# Side-chain replacements in a minibinder for a pentatricopeptide repeat protein

A helical surface on which nonpolar side chains lie among charged ones poses a twofold chemical problem: a binder must cover the former without leaving the latter stripped of water and unpaired. The site considered here, on a pentatricopeptide repeat-containing protein from Pentapetalae, mixed leucine, cysteine and aromatic residues with several glutamates. All structures and effects on binding were estimated by computation, and none was tested experimentally.

Target sequence: MYESLIRCCEESELLAEASHIFTEMRFCGVEPSECVLKCMISVYCKMGFPETAHCLINQAESKGFLLNNHVVYVDVIAAYGKVKLWQKAESVVRNVRQRSNVDRKIWNALIQAYAASGCYE

Starting binder sequence: MKRLIKKYKKKLKIYEKELNVLAGKMQYLKKQGASKKARRRVFKFVKKVLKKNRITTQKIRALEQ

Structure prediction before any mutation:
């Protein structure tokens, strides 16, 4: 129920609407699945709230989720780059490296975050 | 008390069906190229059903404690 609605809104770029459904889900005490967390991470990145998305990554990791998923880290790193917070993008990569090999796409996202923050000038 | 909880759980099932229909309508409108305004109009009904679902869930919790 909540998952299908959240996915529908995320796919439709109805970002505030997806956030509303997620809030109702939490009020009802329904635990978000990995799929819901991945959708909401994307939503908050698109809304320009990388720190909120980062908190959701931490929440998902504490449940053992995201073991094979590089997309959410790329999204958050890119969002941090857009707001010129390259140090926080670095911290995302550092935390991934502590657990596993860092995917090439994650390294590429960090390079782009540096460029967005003006580090290549 | 158990009868009232069963009544509220039946309402939750009705709300779930209504939300699934509304989700399908939003997806259909997206596929037909409808504006975000048209899809947000449908979402207003989604919000109403979500609120009813939350209130009913809270009533069940109060009765189970």
């Amino acid at each position: 129920m909540y998952e299908s609605l959240i996915r529908c809104c995320e796919e439709s770029e109805l970002l505030a609407e997806a956030s509303h459904i997620f809030t109702e889900m939490r009020f009802c005490g329904v635990e978000p699945s990995e799929c819901v967390l991945k959708c909401m991470i994307s939503v908050y990145c698109k809304m320009g709230f990388p720190e909120t998305a980062h908190c959701l990554i931490n929440q998902a990791e504490s449940k053992g989720f995201l073991l094979n998923n590089h997309v959410v880290y790329v999204d958050v790193i890119a969002a941090y780059g857009k707001v010129k917070l390259w140090q926080k993008a670095e911290s995302v990569v550092r935390n991934v490296r502590q657990r596993s090999n860092v995917d090439r796409k994650i390294w590429n996202a960090l390079i782009q975050a540096y460029a967005a923050s003006g580090c290549y000038e | 008390m158990k009868r009232l909880i069963k009544k509220y759980k039946k309402k939750l099932k009705i709300y779930e069906k209504e939300l699934n229909v509304l989700a399908g309508k939003m997806q259909y409108l997206k596929k037909q190229g409808a504006s975000k305004k048209a899809r947000r109009r449908v979402f207003k009904f989604v919000k109403k059903v979500l609120k009813k679902n939350r209130i009913t869930t809270q009533k069940i919790r109060a009765l189970e404690q």

The 65-residue binder met the target with two helices. Each step applied replacements to the incumbent, the best design up to that point, and was judged against it.

Step 1. F43L+L50Y altered the binder's second helix, where Phe43 had packed against target Cys9, Glu17, His20 and Ile21, and Leu50 against target Tyr2, Ile21 and Glu24. With this pair, the modelled binder appeared to bind far less tightly, and the starting design was retained. No reliable pose emerged. Tyrosine may have been too bulky for position 50, although its effect could not be separated from that of the new leucine.

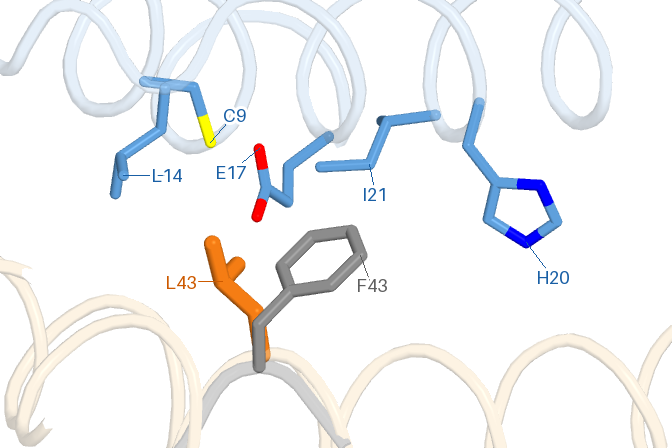
F43L beside target Cys9, Leu14, Glu17, His20 and Ile21, with the old side chain gray, the new one orange and target residues blue. Each close-up shows one of several predicted models, with close polar atoms joined by dashes; a bond that most other predictions lack is treated as absent in the text.

Step 2. F43I+Q58M replaced the same phenylalanine together with binder Gln58, which had no stable contact. The pair was predicted to leave the binder holding the target far more tightly, and the variant became the incumbent. Ile43 kept to target Cys9 and Glu17, while Met58 packed against target Phe27. Binder Gln27 and Arg39 gained hydrogen bonds to target Ser4 and Ser12, respectively, and binder Val46 reached target Ile21, though the bond from binder Asn53 to target Tyr2 disappeared. A more compact residue at 43 may have let the helices settle, and methionine suits an aromatic face, but neither contribution was isolated.

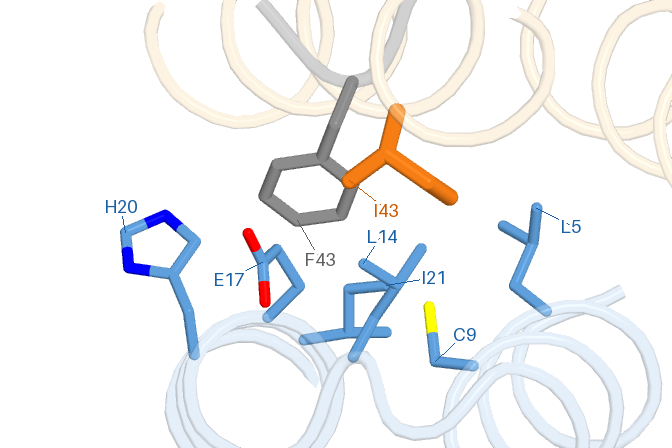
F43I among target Leu5, Cys9, Leu14, Glu17, His20 and Ile21.

Step 3. K47I+R61S removed binder Lys47, which lay against target His20, and Arg61, which hydrogen-bonded to the backbone of target Phe27. Modelled in the complex, the variant was seemingly a weaker binder and was set aside. Ile47 touched target Glu17 as well as His20, but Ser61 made no lasting contact. Serine was presumably too short to reach the backbone, and the extra packing at 47 did not compensate.

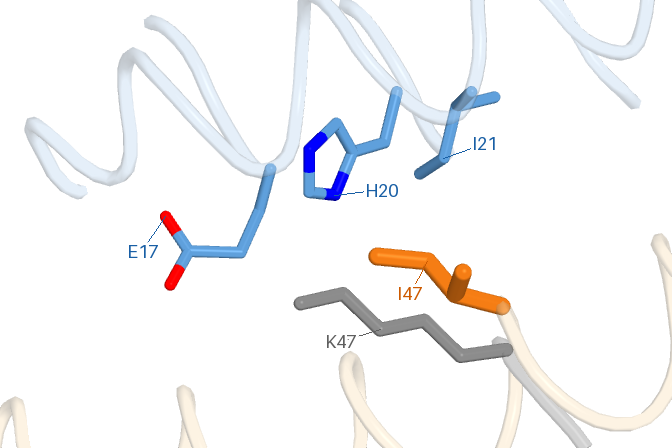
K47I next to target Glu17, His20 and Ile21.

Step 4. M1S+Q27E changed the binder's terminal Met1, which had no steady contact, and its first-helix Gln27, hydrogen-bonded to target Ser4. Our calculations indicated that the pair favored complex formation, and it was carried forward in the new incumbent. Glu27 preserved the hydrogen bond, formed a salt bridge with target Arg7 and packed against target Cys8. Since binder Ser1 remained uninvolved, the likelier cause was the glutamate, which placed a complementary charge on a side chain of nearly unchanged shape.

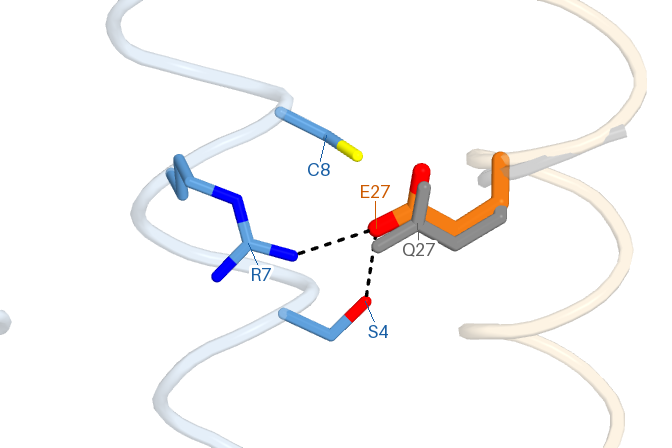
Q27E facing target Ser4, Arg7 and Cys8.

Step 5. E16A+I43Y replaced binder Glu16, which rested on target Met1, and Ile43, which packed against target Cys9 and Glu17. With these changes, the binder was predicted to bind less tightly, and the incumbent stood. Ala16 still touched Met1. Tyr43 met target Glu17 and Ile21 and hydrogen-bonded to His20, but left Cys9, while binder Leu50 lost target Tyr2 and binder Lys36 lost its bond to the target backbone. The larger ring may have unsettled the helix.

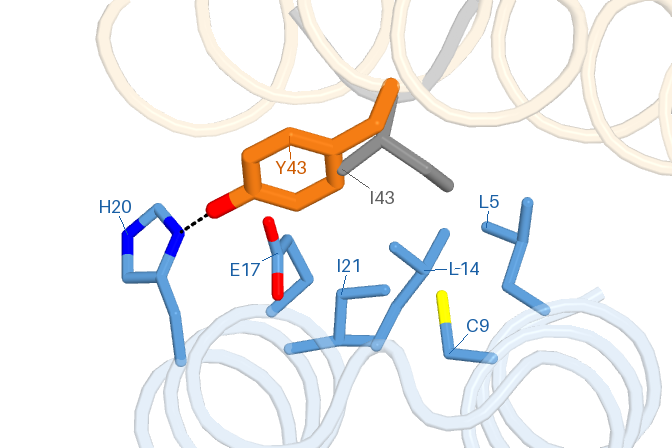
I43Y with target Leu5, Cys9, Leu14, Glu17, His20 and Ile21.

Step 6. K17A+I43Y exchanged Ile43 again, this time alongside binder Lys17, which had no persistent contact. The models suggested that this probably left the binder more loosely attached, so it was not kept. Ala17 made no contact either, Tyr43 took up the same partners as before, and binder Leu50 again lost target Tyr2. The repetition implicated tyrosine, whose hydrogen bond apparently did not repay the lost packing.

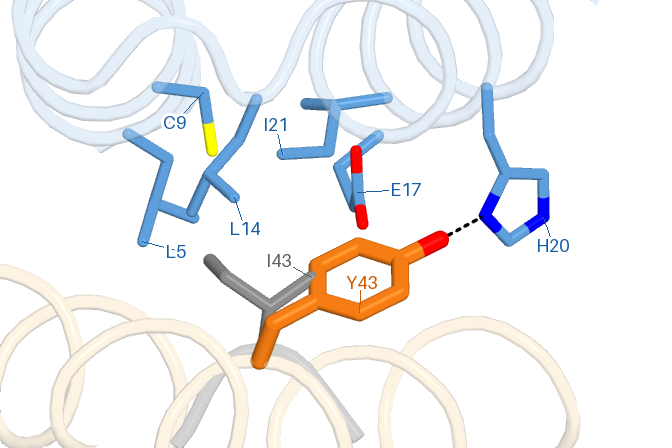
I43Y, from the K17A+I43Y variant, near target Leu5, Cys9, Leu14, Glu17, His20 and Ile21.

Step 7. L19V+R61K altered binder Leu19, packed against target Met1, and Arg61, bonded to the backbone of target Phe27. The modelled variant seemed a weaker binder and did not displace the incumbent. Val19 retained Met1, whereas Lys61 bonded to the backbone of target Cys28 instead. Binder Met58 lost target Phe27, and binder Glu27 lost its bond to target Ser4. Positive charge alone may therefore be insufficient at 61, although the shorter valine could also have contributed.

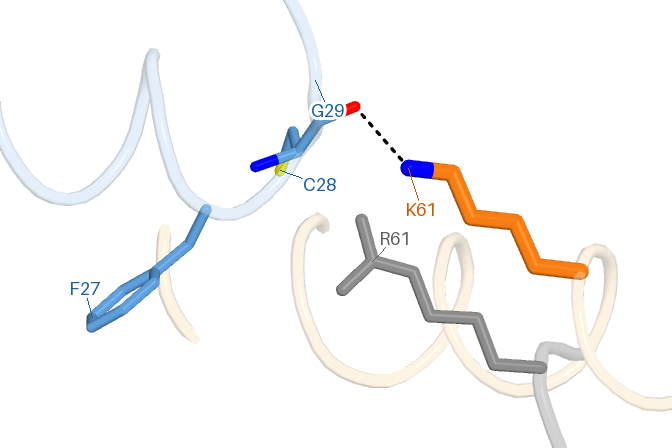
R61K beside target Phe27, Cys28 and Gly29.

Step 8. E27F+K30R replaced binder Glu27, which engaged target Ser4, Arg7 and Cys8, and Lys30, which formed a salt bridge with target Glu11 while lying near the like charge of Arg7. By our calculations the pair disfavored complex formation, and it was dropped. Arg30 maintained the bridge to Glu11, but the new phenylalanine only grazed Cys8. The loss probably arose at 27, where a nonpolar ring could neither bond to the serine nor offset the arginine's charge.

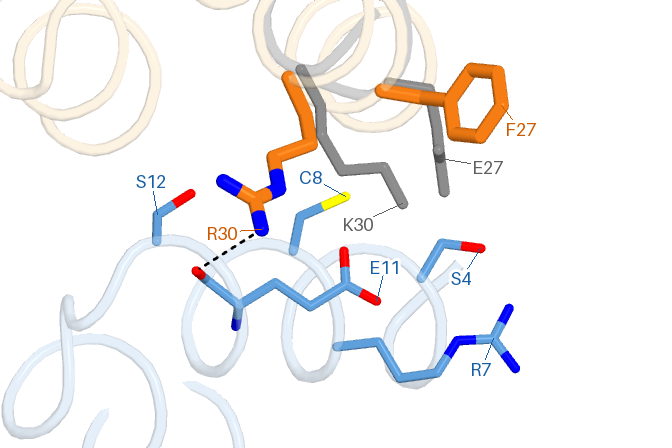
E27F+K30R opposite target Ser4, Arg7, Cys8, Glu11 and Ser12.

Step 9. L19Y+L50F put aromatic rings in place of binder Leu19, on target Met1, and Leu50, among target Tyr2, Ile21 and Glu24. With both rings, the binder appeared in the model to bind much less tightly, and the incumbent remained. The complex could not be placed with confidence. The result echoed step 1 and suggested limited room at 50, though crowding at 19 was also possible.

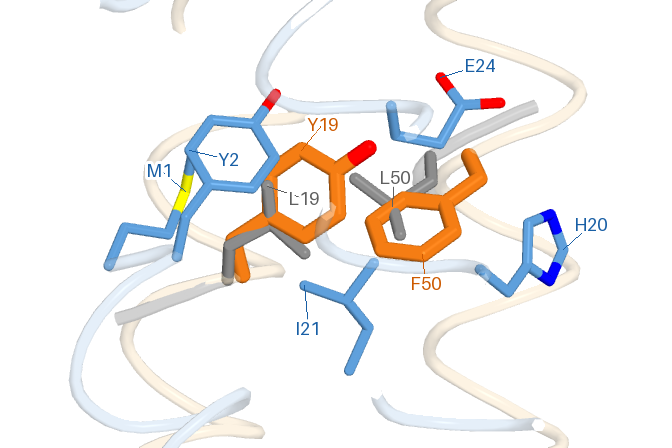
L19Y+L50F with target Met1, Tyr2, His20, Ile21 and Glu24.

Step 10. K36P+R40E changed two binder residues that packed against target Leu14; Lys36 also hydrogen-bonded to the backbone of target Glu13, and Arg40 formed a salt bridge with target Glu17. The pair was expected to leave the binder less firmly bound and was discarded. Neither new residue held a contact, binder Arg39 lost target Ser12, and binder Ile43 lost target Cys9. Proline has no hydrogen-bond donor and glutamate could repel Glu17, so either may have loosened this end of the helix.

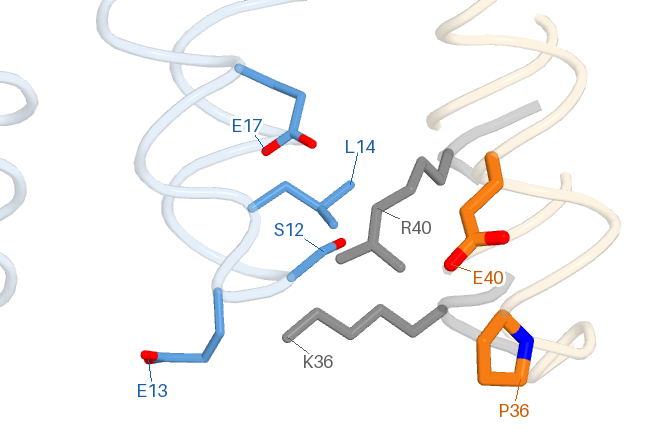
K36P+R40E near target Ser12, Glu13, Leu14 and Glu17.

Step 11. N20H+R61Q replaced binder Asn20, in marginal contact with target Met1, and the backbone-bonded Arg61. In the modelled complex the variant was apparently a weaker binder, and the incumbent was kept. The new histidine packed against Met1, but Gln61 merely brushed target Phe27. As with serine and lysine, the bond to that residue's backbone was missing, which suggested a need for arginine's long reach and guanidinium group.

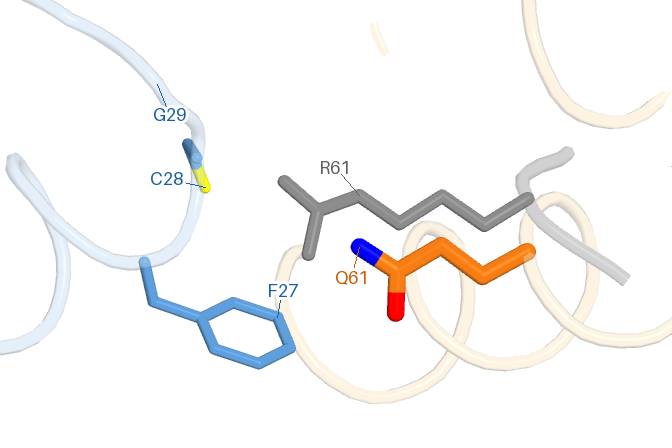
R61Q alongside target Phe27, Cys28 and Gly29.

Step 12. K47T+L50Y altered binder Lys47, on target His20, and Leu50, against target Tyr2, Ile21 and Glu24. Our calculations indicated that the pair strongly disfavored complex formation, so it was not adopted. No dependable pose was obtained. Every variant with an aromatic residue at 50 had now behaved this way, whatever accompanied it, making excess bulk there the simplest explanation.

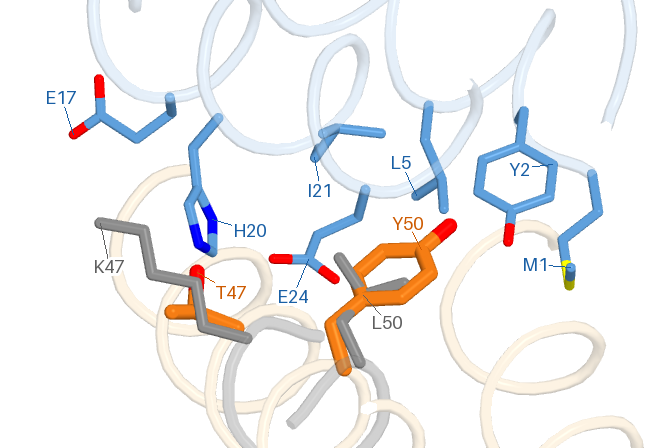
K47T+L50Y with target Met1, Tyr2, Leu5, Glu17, His20, Ile21 and Glu24.

Step 13. R40L+I43Q replaced binder Arg40, which engaged target Leu14 and Glu17, and Ile43, which covered target Cys9 and Glu17. With these replacements, predicted binding was far weaker, and the incumbent was unchanged. The binder adopted a different pose, in which Leu40 had no steady partner and Gln43 touched target Leu14 and hydrogen-bonded to the backbone of target Ser12. A polar amide was perhaps ill suited to the position that isoleucine had filled, though the change at 40 may have shared responsibility.

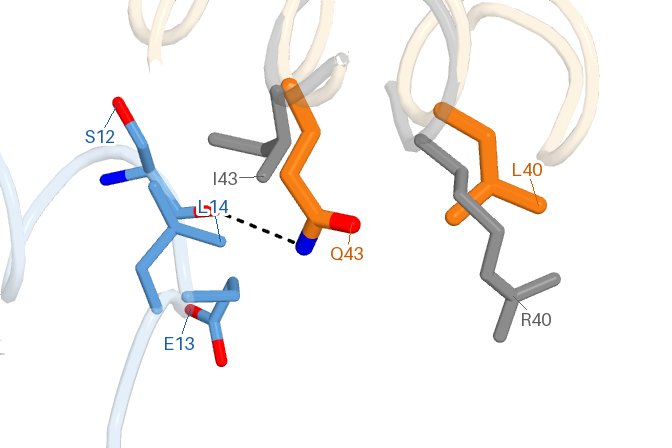
R40L+I43Q near target Ser12, Glu13 and Leu14, with the old binder superimposed on the variant's pose.

Step 14. I43A+R54F shortened binder Ile43, on target Cys9 and Glu17, and replaced Arg54, which packed against target Glu24 and Phe27 and formed a salt bridge with the former. According to the calculations, this probably left the binder holding much less tightly, and it was not retained. The models gave no trustworthy pose. Alanine could have left a void, and phenylalanine could not pair with Glu24, but the two effects were inseparable.

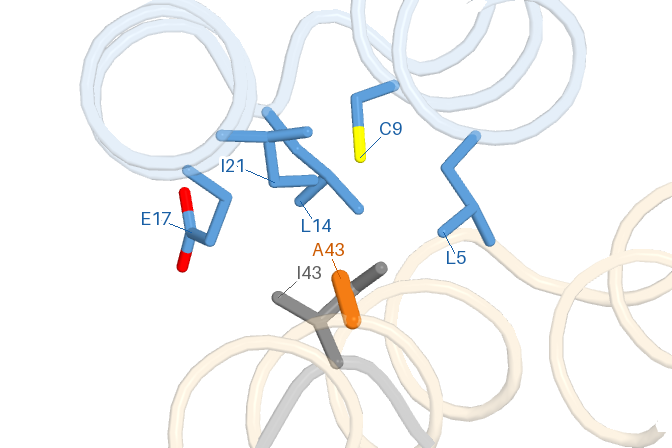
I43A amid target Leu5, Cys9, Leu14, Glu17 and Ile21.

Step 15. L19F+I43G enlarged binder Leu19, on target Met1, and removed the side chain of Ile43 from target Cys9 and Glu17. The variant was, as modelled, a far weaker binder, and the incumbent stayed. Its placement on the target was unresolved. Glycine offers no side-chain packing and tends to destabilize helices, although an aromatic residue at 19 had also accompanied the large loss in step 9.

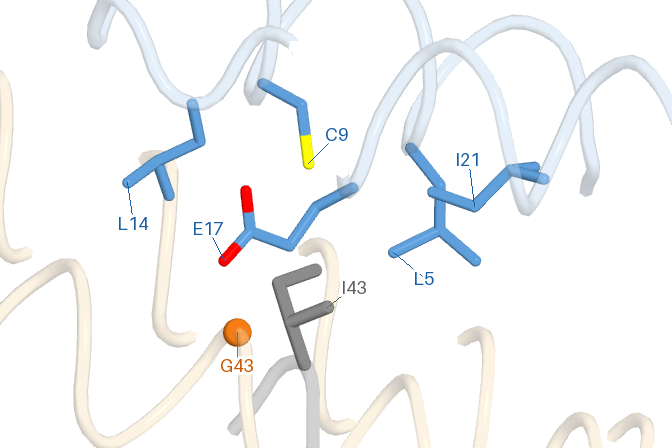
I43G amid target Leu5, Cys9, Leu14, Glu17 and Ile21.

Step 16. R39E+R40A removed two binder arginines, Arg39 hydrogen-bonded to target Ser12 and Arg40 engaged with target Leu14 and Glu17. Our calculations indicated that the pair was roughly neutral toward complex formation, and the incumbent was retained. Glu39 still bonded to Ser12, while Ala40 scarcely reached Leu14. Binder Lys36 lost its backbone bond, and binder Lys30 moved from target Glu11 to Cys8 and Ser12. Binder Met26 gained target Leu5. The salt bridge at 40 thus seemed dispensable, at least where the first helix could make new contacts.

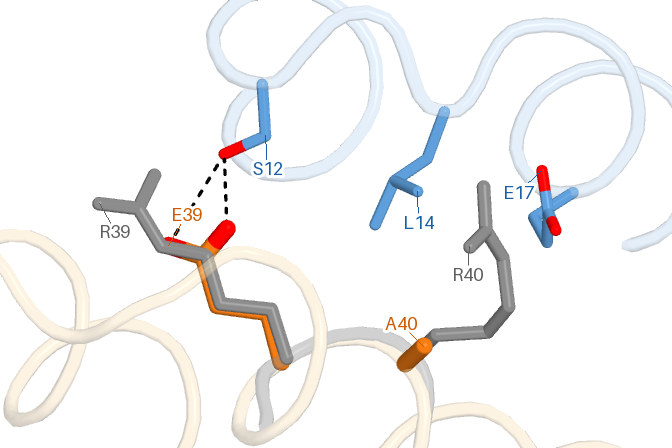
R39E+R40A beside target Ser12, Leu14 and Glu17.

Step 17. L22P+L50M changed binder Leu22, which only skimmed target Leu5, and Leu50, set against target Tyr2, Ile21 and Glu24. With this pair, the binder was computed to bind far less tightly, and the variant was set aside. Met50 kept the leucine's partners and Pro22 still skimmed Leu5, so the contacts did not explain the loss. Proline within the first helix, where it would interrupt backbone hydrogen bonding, was the more plausible cause.

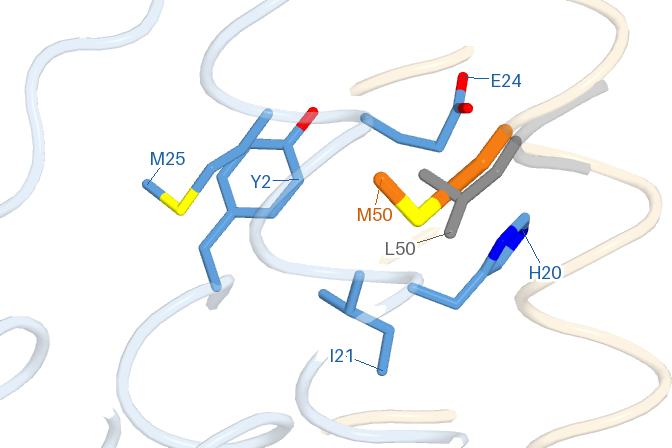
L50M with target Tyr2, His20, Ile21, Glu24 and Met25.

Step 18. A23V+R39A replaced binder Ala23, packed against target Met1 and Leu5, and Arg39, bonded to target Ser12. The pair was predicted to leave the binder less tightly attached and was not carried forward. Val23 touched target Ser4 and Leu5, and binder Glu27, one turn away, lost its hold on target Ser4, Arg7 and Cys8. Ala39 could not bond to Ser12. The branched valine may have pushed the first helix outward, though the missing hydrogen bond could also have mattered.

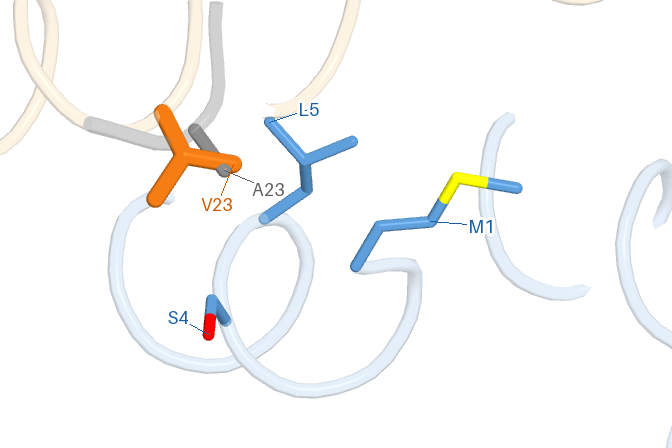
A23V against target Met1, Ser4 and Leu5.

The best design overall was that of step 4, carrying M1S+Q27E+F43I+Q58M. It was predicted to bind far better than the starting design, with a confidently modelled interface.

Final binder sequence: SKRLIKKYKKKLKIYEKELNVLAGKMEYLKKQGASKKARRRVIKFVKKVLKKNRITTMKIRALEQ

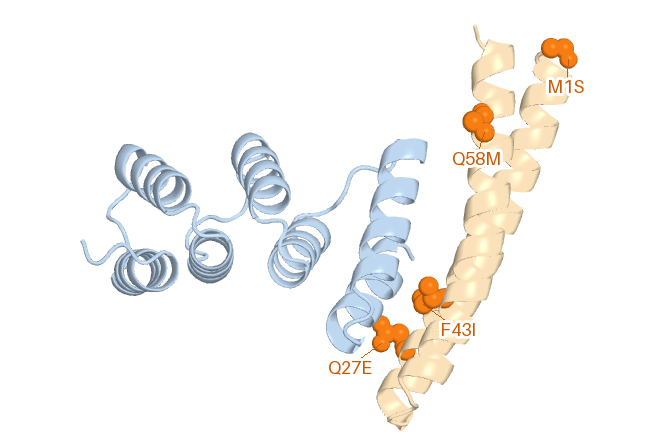
The final complex, with the target pale blue, the binder pale orange and the side chains that differ from the start shown as orange spheres.

Because replacements came in pairs, the preferences of this target remained inferences. At the centre, the predictions favored medium-sized aliphatic side chains: binder Ile43 against target Cys9 and Glu17, and binder Leu50 against target Tyr2, Ile21 and Glu24. Toward the end of the second helix, they favored methionine at 58 on target Phe27, arginine at 61 reaching that residue's backbone, and retention of the arginine at 54 paired with target Glu24. On the first helix, they favored leucine at 19 on target Met1, a small residue at 23 over target Leu5, and glutamate at 27 for target Ser4 and Arg7. Position 39 appeared to accept either charge while it bonded to target Ser12, and the salt bridge at 40 seemed optional. The predictions argued against aromatic rings at binder positions 19, 27 and 50, against tyrosine, glutamine or very small residues at 43, and against proline within the helices.